# Nanobody substitutions against a DUF721 domain-containing protein

The target is a DUF721 domain-containing protein from a Gammaproteobacteria bacterium.

Target sequence: MKKISSFLPKHVINKQDLLTHINTQLNHILEDKLKTKVTITSIKDNILIVFCEDSSVATLMRFEKHRYLKLLNQNSRIKILDMKICI

Starting nanobody, numbered sequentially: QVQLQESGGGLVQAGGSLRLSCAASGSDFRYFFFGWYRQAPGKEREQVAGIRTDGTTYYADSVKGRFTISRDNDTVYLQMNSLKPEDTAVYYCAAFDYRLVGSGEALLYWGQGTQVTVSS

Modelled complex:
């Protein structure tokens, strides 16, 4: 597993810019009915903290977690290890 | 209402094959996602394969190329080839009604599980 920092310019990556980037990527891959219903609120130890509008959205995100992780990691500036799905 | 019943588990030697089945009843399963999960003792339950309503599939890296998920309307299968001792686990069928996303309520339905044991 490579750390993304080995492929980026030596600029310091702040968490707010990283979070905005990952949320943008998530919105590109979410189905239309899920857009605006899922938000990544923080990143802790390469684990995304993901808030969902309600239990139906959370159930789908948990069921599809590995698919979303794979898609996010294809374009991610860092390695994303997991998602913690919250309501 | 929705019920899932797994079958096809058992004891098999390393390198062998098993075919798991999951019979679903109690709804219109054209609109359901299905998945196979497994849980070894002392470990977290993990998704090994999934199949969406449009037939799109997902496989965990640990099983890719060896396992195949497929579905008939109300029955889901997991063909497991080239089995390894590390595949030993209880395997669960899971289902989720995609129509309920965004409705505020959804349930992920689980079967009772079927034991797969791979001897070395």
């Amino acid at each position: 597993m490579k750390k993304i920092s080995s492929f980026l310019p030596k600029h310091v990556i702040n968490k707010q810019d990283l979070l905005t980037h990952i949320n943008t990527q998530l919105n590109h891959i979410l189905e239309d009915k899920l857009k605006t219903k899922v938000t990544i609120t923080s990143i802790k130890d390469n684990i995304l903290i993901v808030f969902c509008e309600d239990s139906s959205v959370a159930t789908l995100m948990r069921f599809e977690k590995h698919r979303y992780l794979k898609l996010l990691n294809q374009n991610s500036r860092i390695k994303i290890l997991d998602m913690k799905i919250c309501i | 209402q929705v019920q899932l019943q797994e079958s096809g588990g058992g004891l098999v030697q390393a390198g062998g094959s098993l075919r798991l089945s999951c019979a679903a009843s109690g709804s219109d399963f054209r609109y359901f996602f299905f998945g196979w999960y497994r849980q070894a003792p002392g470990k977290e339950r993990e998704q090994v394969a999934g199949i969406r309503t449009d037939g799109t599939t997902y496989y965990a890296d640990s099983v890719k190329g060896r396992f195949t998920i497929s579905r008939d309307n109300d029955t889901v299968y997991l063909q497991m080839n080239s089995l390894k001792p590390e595949d030993t686990a209880v395997y669960y069928c899971a289902a989720f009604d995609y129509r309920l996303v965004g409705s505020g309520e959804a349930l992920l339905y689980w079967g009772q599980g079927t034991q797969v044991t791979v001897s070395s």

All structures and binding outcomes here come from computed predictions, not measurements.

## L to P at position 100, S to K at position 103

The binder's L100 and S103, both in CDR3, only graze target S56. What do a rigid ring and a positive charge do here?

The modelled interface is essentially unchanged, so the starting design remains the reference. P100 and K103 still skim S56, with K103 also brushing target D54, probably too lightly to matter.

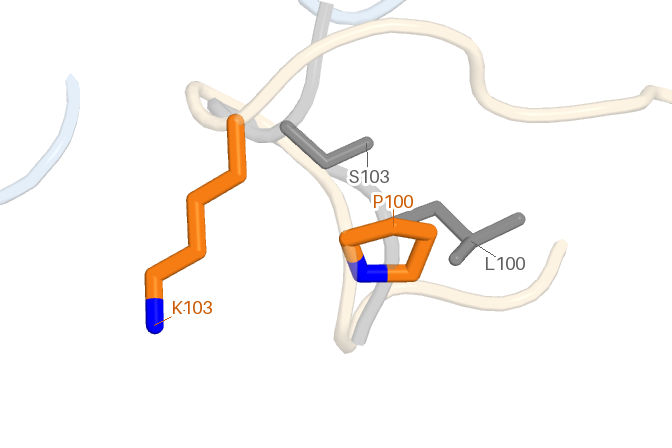
L to P at position 100 and S to K at position 103, with old side chains gray and new ones orange; target residues, blue in close-ups, are too distant to appear. These views use one predicted model apiece and draw its polar contacts as dashes; the text counts only contacts that most of the models share.

## F to Y at position 33, A to P at position 106

Binder F33, in CDR1, rests against the target's helical L60, F63 and E64, while A106, in CDR3, meets S56. How does this mutant fare?

It is predicted to destabilize the complex and cannot be placed reliably. The added hydroxyl may suit the largely nonpolar patch poorly, or proline may distort CDR3.

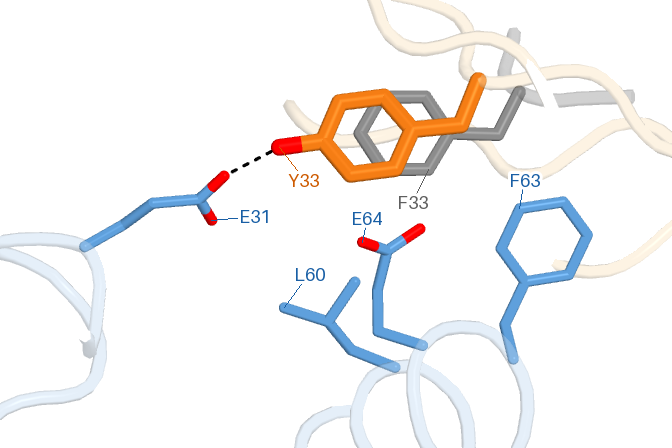
F to Y at position 33, with target E31, L60, F63 and E64.

## F to I at position 33, A to N at position 106

What if binder F33, on that same patch, becomes a branched aliphatic residue, and A106, against target S56, becomes an amide?

The predicted effect is negative, again with no dependable pose. Isoleucine may cover less surface than the ring, or asparagine may crowd S56.

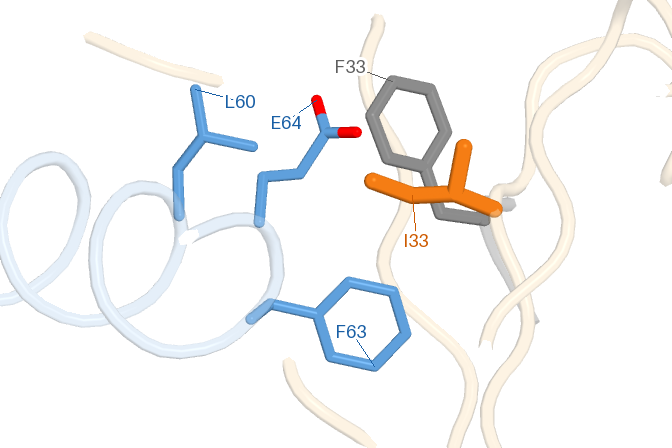
F to I at position 33, with target L60, F63 and E64.

## L to I at position 100, L to P at position 107

In the binder's CDR3, L100 brushes target S56 and L107 makes no lasting contact. Does reshaping them matter?

The predicted effect is neutral, and the reference stays. I100 still brushes S56 and P107 remains off the target, suggesting that neither side chain contributes much.

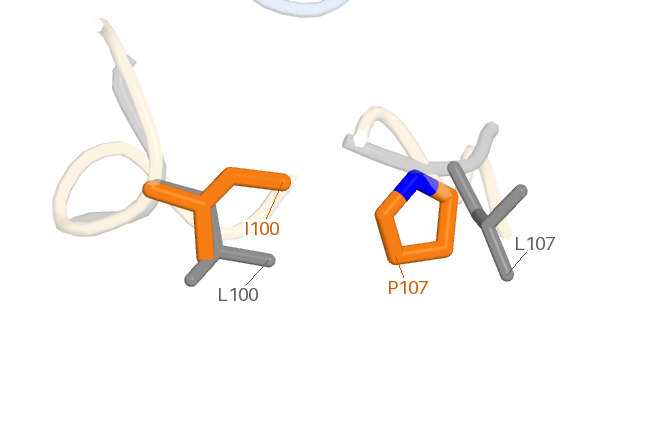
L to I at position 100 and L to P at position 107, with no target residue near enough to draw.

## T to P at position 57, G to S at position 102

Binder T57, in CDR2, has no steady partner, while G102, in CDR3, hydrogen-bonds through its backbone to target S56. What follows when both become less flexible?

The modelled interface improves, making this mutant the reference. S102 lies against target K33, and its backbone bonds to K37. Binder Y58 trades target H66 for F63 and E64, V101 gains target V57, and R52 loses its salt bridge to target E31. Serine may seat CDR3 better, though P57, without touching the target, could help by stiffening CDR2.

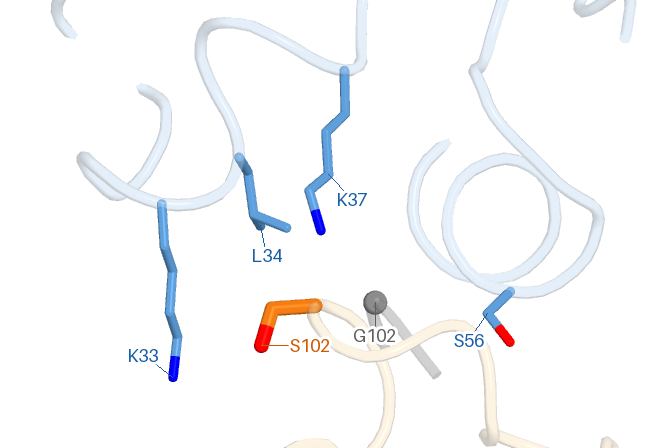
G to S at position 102, with target K33, L34, K37 and S56.

## G to D at position 50, F to T at position 96

Binder G50, in CDR2, grazes target F63, and F96, in CDR3, covers T59, L60 and F63. What is the effect of polar replacements?

The modelled interface deteriorates sharply, leaving no trustworthy pose. Aspartate probably brings a charge against a hydrophobic ring, while threonine offers less nonpolar surface. Either could be responsible.

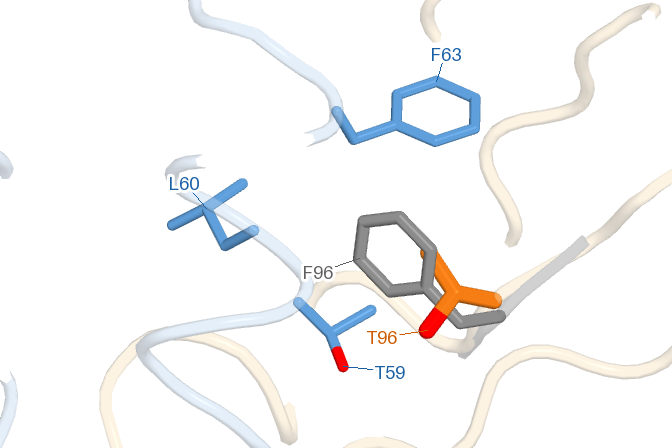
F to T at position 96, laid onto the reference pose, with target T59, L60 and F63.

## F to L at position 96, G to S at position 104

Binder F96 covers target T59, L60 and F63, and the backbone of G104, also in CDR3, bonds to S56. How do leucine and serine compare?

Together they are predicted to destabilize the complex. L96 keeps the same partners, but S104 loses the hydrogen bond and merely brushes S56. That casts suspicion on serine, since the loop may need glycine's backbone freedom.

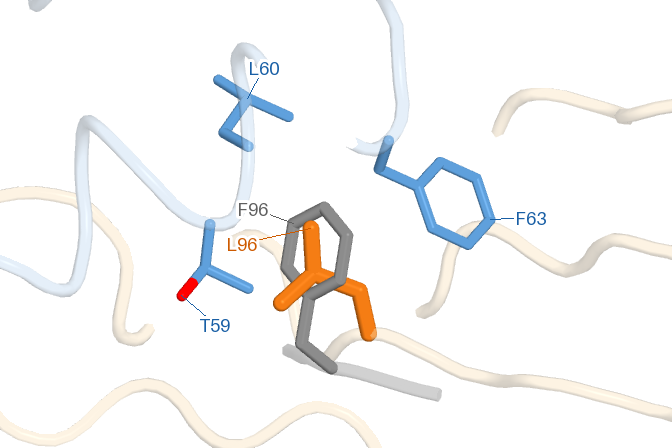
F to L at position 96, with target T59, L60 and F63.

## Y to F at position 58, L to T at position 107

Binder Y58, in CDR2, lies against target F63, E64 and R67, while L107 stays clear. What happens when one loses a hydroxyl and the other gains one?

The predicted effect is positive, and both substitutions enter the reference. F58 keeps only F63, T107 has no steady partner, and binder Y37 loses target F63. These thinner contacts do not explain the gain.

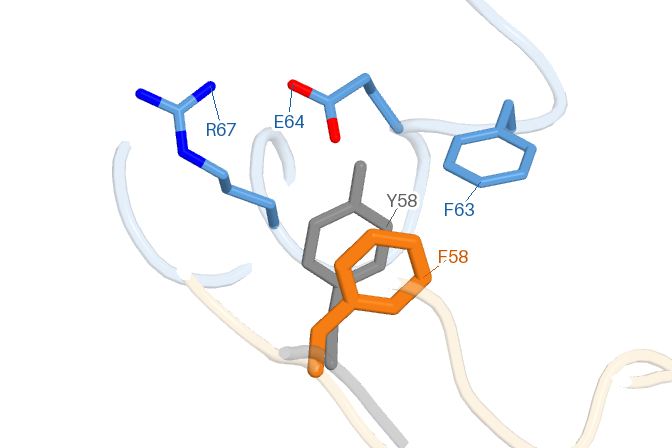
Y to F at position 58, with target F63, E64 and R67.

## F to Y at position 34, G to K at position 35

The binder's F34 and G35, in CDR1, touch target F63 only lightly. How does the complex respond to larger, more polar residues?

This mutant is predicted to destabilize it severely, and no reliable pose emerges. A long, charged lysine may not fit where glycine sat, though tyrosine could also contribute.

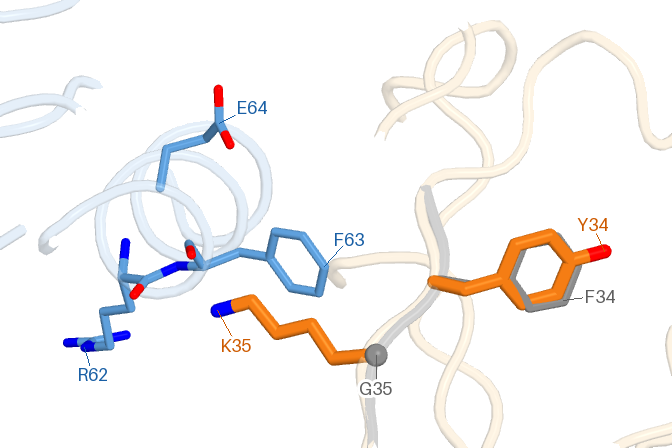
F to Y at position 34 and G to K at position 35, laid onto the reference pose, with target R62, F63 and E64.

## R to D at position 52, L to G at position 100

Binder R52, in CDR2, forms a salt bridge with target E64 but also sits against the like-charged R67. L100 grazes target S56. What comes of reversing the charge and removing the leucine side chain?

The predicted effect is strongly negative. The binder adopts a different pose, with D52 pairing with target K15 and G100 out of contact. Repulsion from E64 plausibly displaces the aspartate, although glycine may also loosen CDR3.

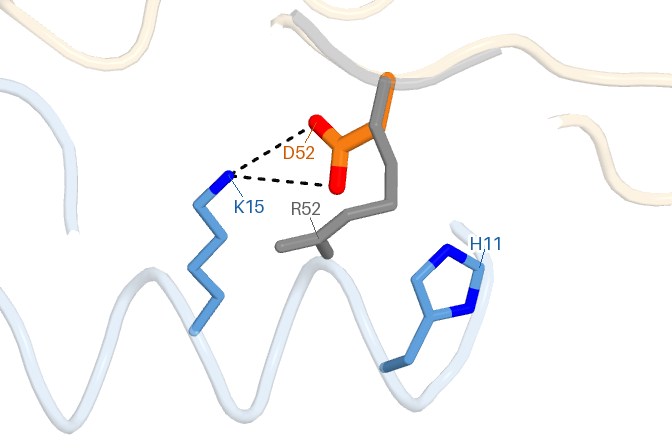
R to D at position 52, with the old binder laid onto the new pose, beside target H11 and K15.

## F to Y at position 33, S to G at position 102

Binder F33 contacts target L60, F63 and E64, while S102 touches K33 and bonds to K37. Where does tyrosine paired with the original glycine lead?

The modelled interface deteriorates. Y33 keeps the ring's partners, but G102 gives up both lysines to bond with S56, and binder V101 loses target V57. The shifted loop may be the cause, yet both mutants carrying Y33 fare worse, so the hydroxyl remains suspect.

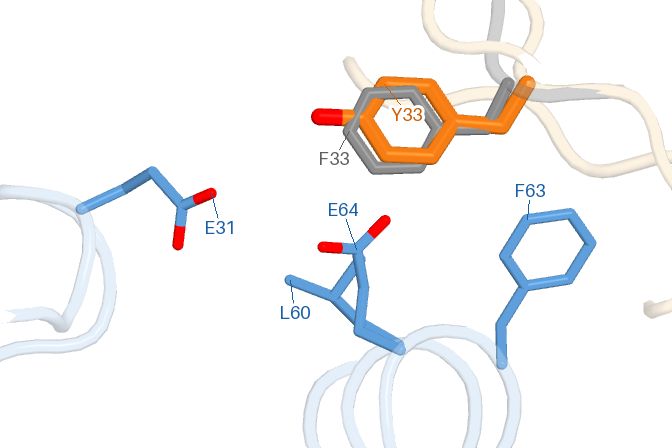
F to Y at position 33, with target E31, L60, F63 and E64.

## T to S at position 53, F to L at position 96

Binder T53, in CDR2, has no steady contact, and F96 meets target T59, L60 and F63. What does trimming both achieve?

The mutant is predicted to stabilize the complex and becomes the reference. S53 stays clear, and L96 holds L60 and F63. Binder Y37 regains target F63, and F58 reaches E64 and R67. Leucine may let its neighbors settle closer, though S53 could share the credit. This also strengthens the suspicion that S104 caused the earlier setback with L96.

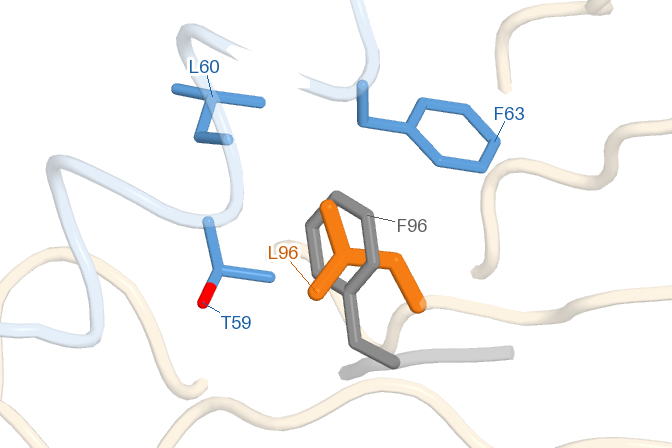
F to L at position 96, with target T59, L60 and F63.

## G to P at position 104, L to A at position 108

In the binder's CDR3, G104 bonds to target S56 and L108 leans on T59 and F63. How do proline and alanine perform?

The modelled interface deteriorates greatly, and the pose becomes uncertain. Proline restricts the backbone and lacks an amide hydrogen, while alanine probably leaves a gap beside F63. Their separate costs are unknown.

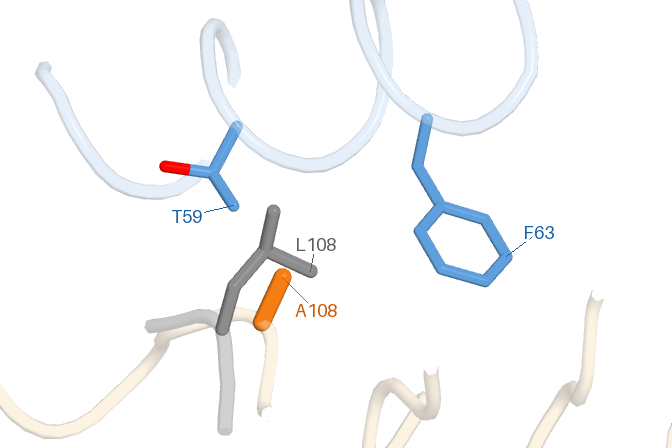
L to A at position 108, with target T59 and F63.

## L to A at position 100, V to L at position 101

Binder L100 skims target S56, while V101 nestles among L34, V57 and L60. What does moving bulk along CDR3 do?

The predicted effect is negative. A100 loses contact, and L101 exchanges L60 for K33 and S56. Binder S102 loses target K33 and K37, suggesting that the longer side chain pushes the loop out of place.

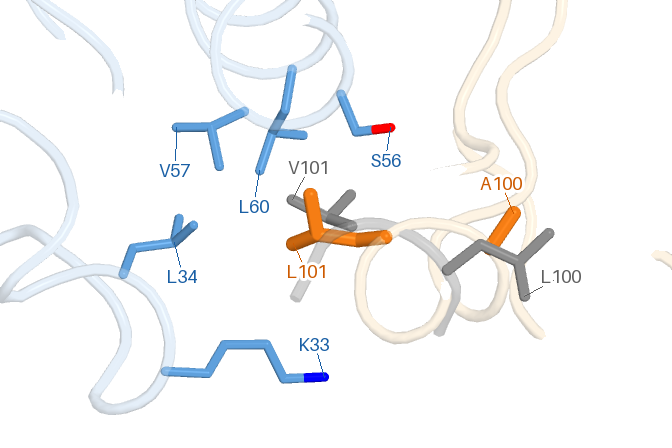
L to A at position 100 and V to L at position 101, with target K33, L34, S56, V57 and L60.

## F to I at position 33, L to I at position 96

Binder F33 and L96 both contact target L60 and F63, with F33 also reaching E64. How does isoleucine serve in both places?

The pair is predicted to destabilize the complex substantially. I96 keeps its partners, but I33 loses L60. Binder F58 also loses target F63, and A106 no longer rests on S56. Shape appears to matter as well as hydrophobicity, and both I33 mutants are consistent with a preference for the aromatic ring.

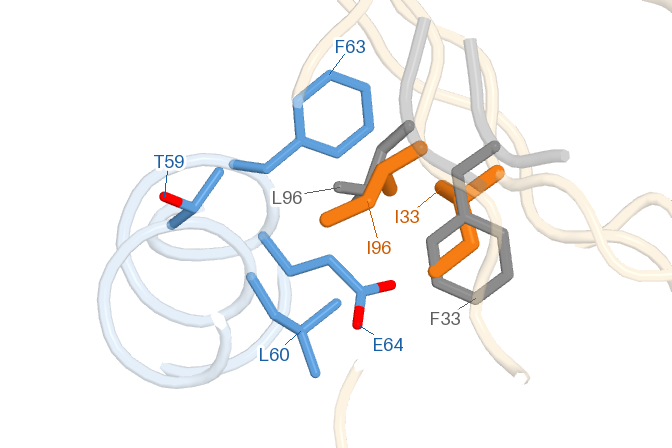
F to I at position 33 and L to I at position 96, with target T59, L60, F63 and E64.

## F to Y at position 34, S to G at position 102

Binder F34 grazes target F63, while S102 engages K33 and K37. What results from this pairing of tyrosine and glycine?

The modelled interface deteriorates. Y34 still grazes F63. G102 bonds to K37 and S56 but loses K33, and binder V101 slips from target L34 and V57. Both returns to glycine cost the V57 contact, suggesting that serine positions its neighbor, although neither mutant isolates it.

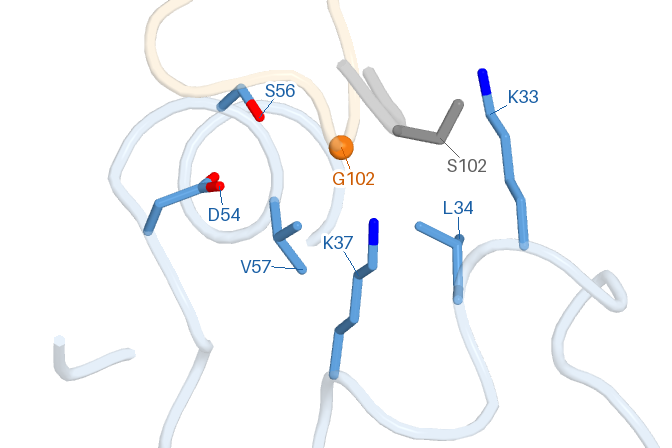
S to G at position 102, with target K33, L34, K37, D54, S56 and V57.

## The best design

The best design carries T to S at position 53, T to P at position 57, Y to F at position 58, F to L at position 96, G to S at position 102 and L to T at position 107. Its modelled interface is confidently placed and improves greatly on the start.

Final sequence: QVQLQESGGGLVQAGGSLRLSCAASGSDFRYFFFGWYRQAPGKEREQVAGIRSDGTPFYADSVKGRFTISRDNDTVYLQMNSLKPEDTAVYYCAALDYRLVSSGEATLYWGQGTQVTVSS

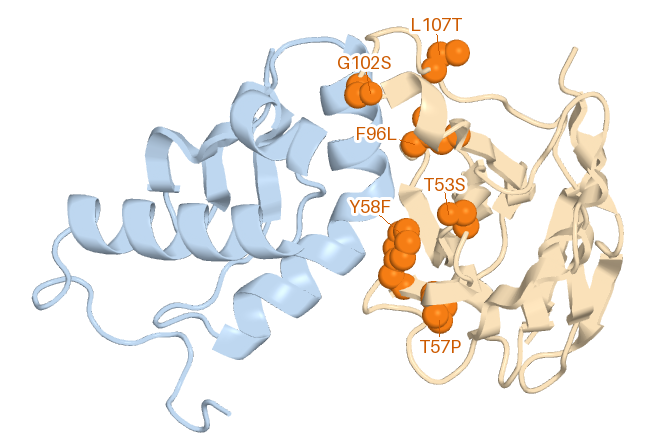
The final complex, with the target pale blue, the binder pale orange and side chains that differ from the start as orange spheres.

## What this target wants

The predictions favor nonpolar coverage of target L60 and F63. The binder supplies it with phenylalanines at 33 and 58, leucines at 96 and 108, and framework Y37, while a compact valine at 101 fits among target L34, V57 and L60.

Around this core, they favor binder R52 paired with target E64, Q47 bonded to the backbone of target F63, and Y98 bonded to target E31. Small CDR3 residues suit the neighboring surface: binder S102 meets target K33 and K37, and the backbones of G104, E105 and A106 bond to target S56. Binder positions 100, 103 and 107 appear more tolerant.

Since the substitutions come in pairs, the cautions are inferences. The predictions argue against charge at binder positions 35 and 50, an acid at 52, tyrosine or isoleucine at 33, threonine or isoleucine at 96, extra bulk at 101, replacing G104 and shortening L108.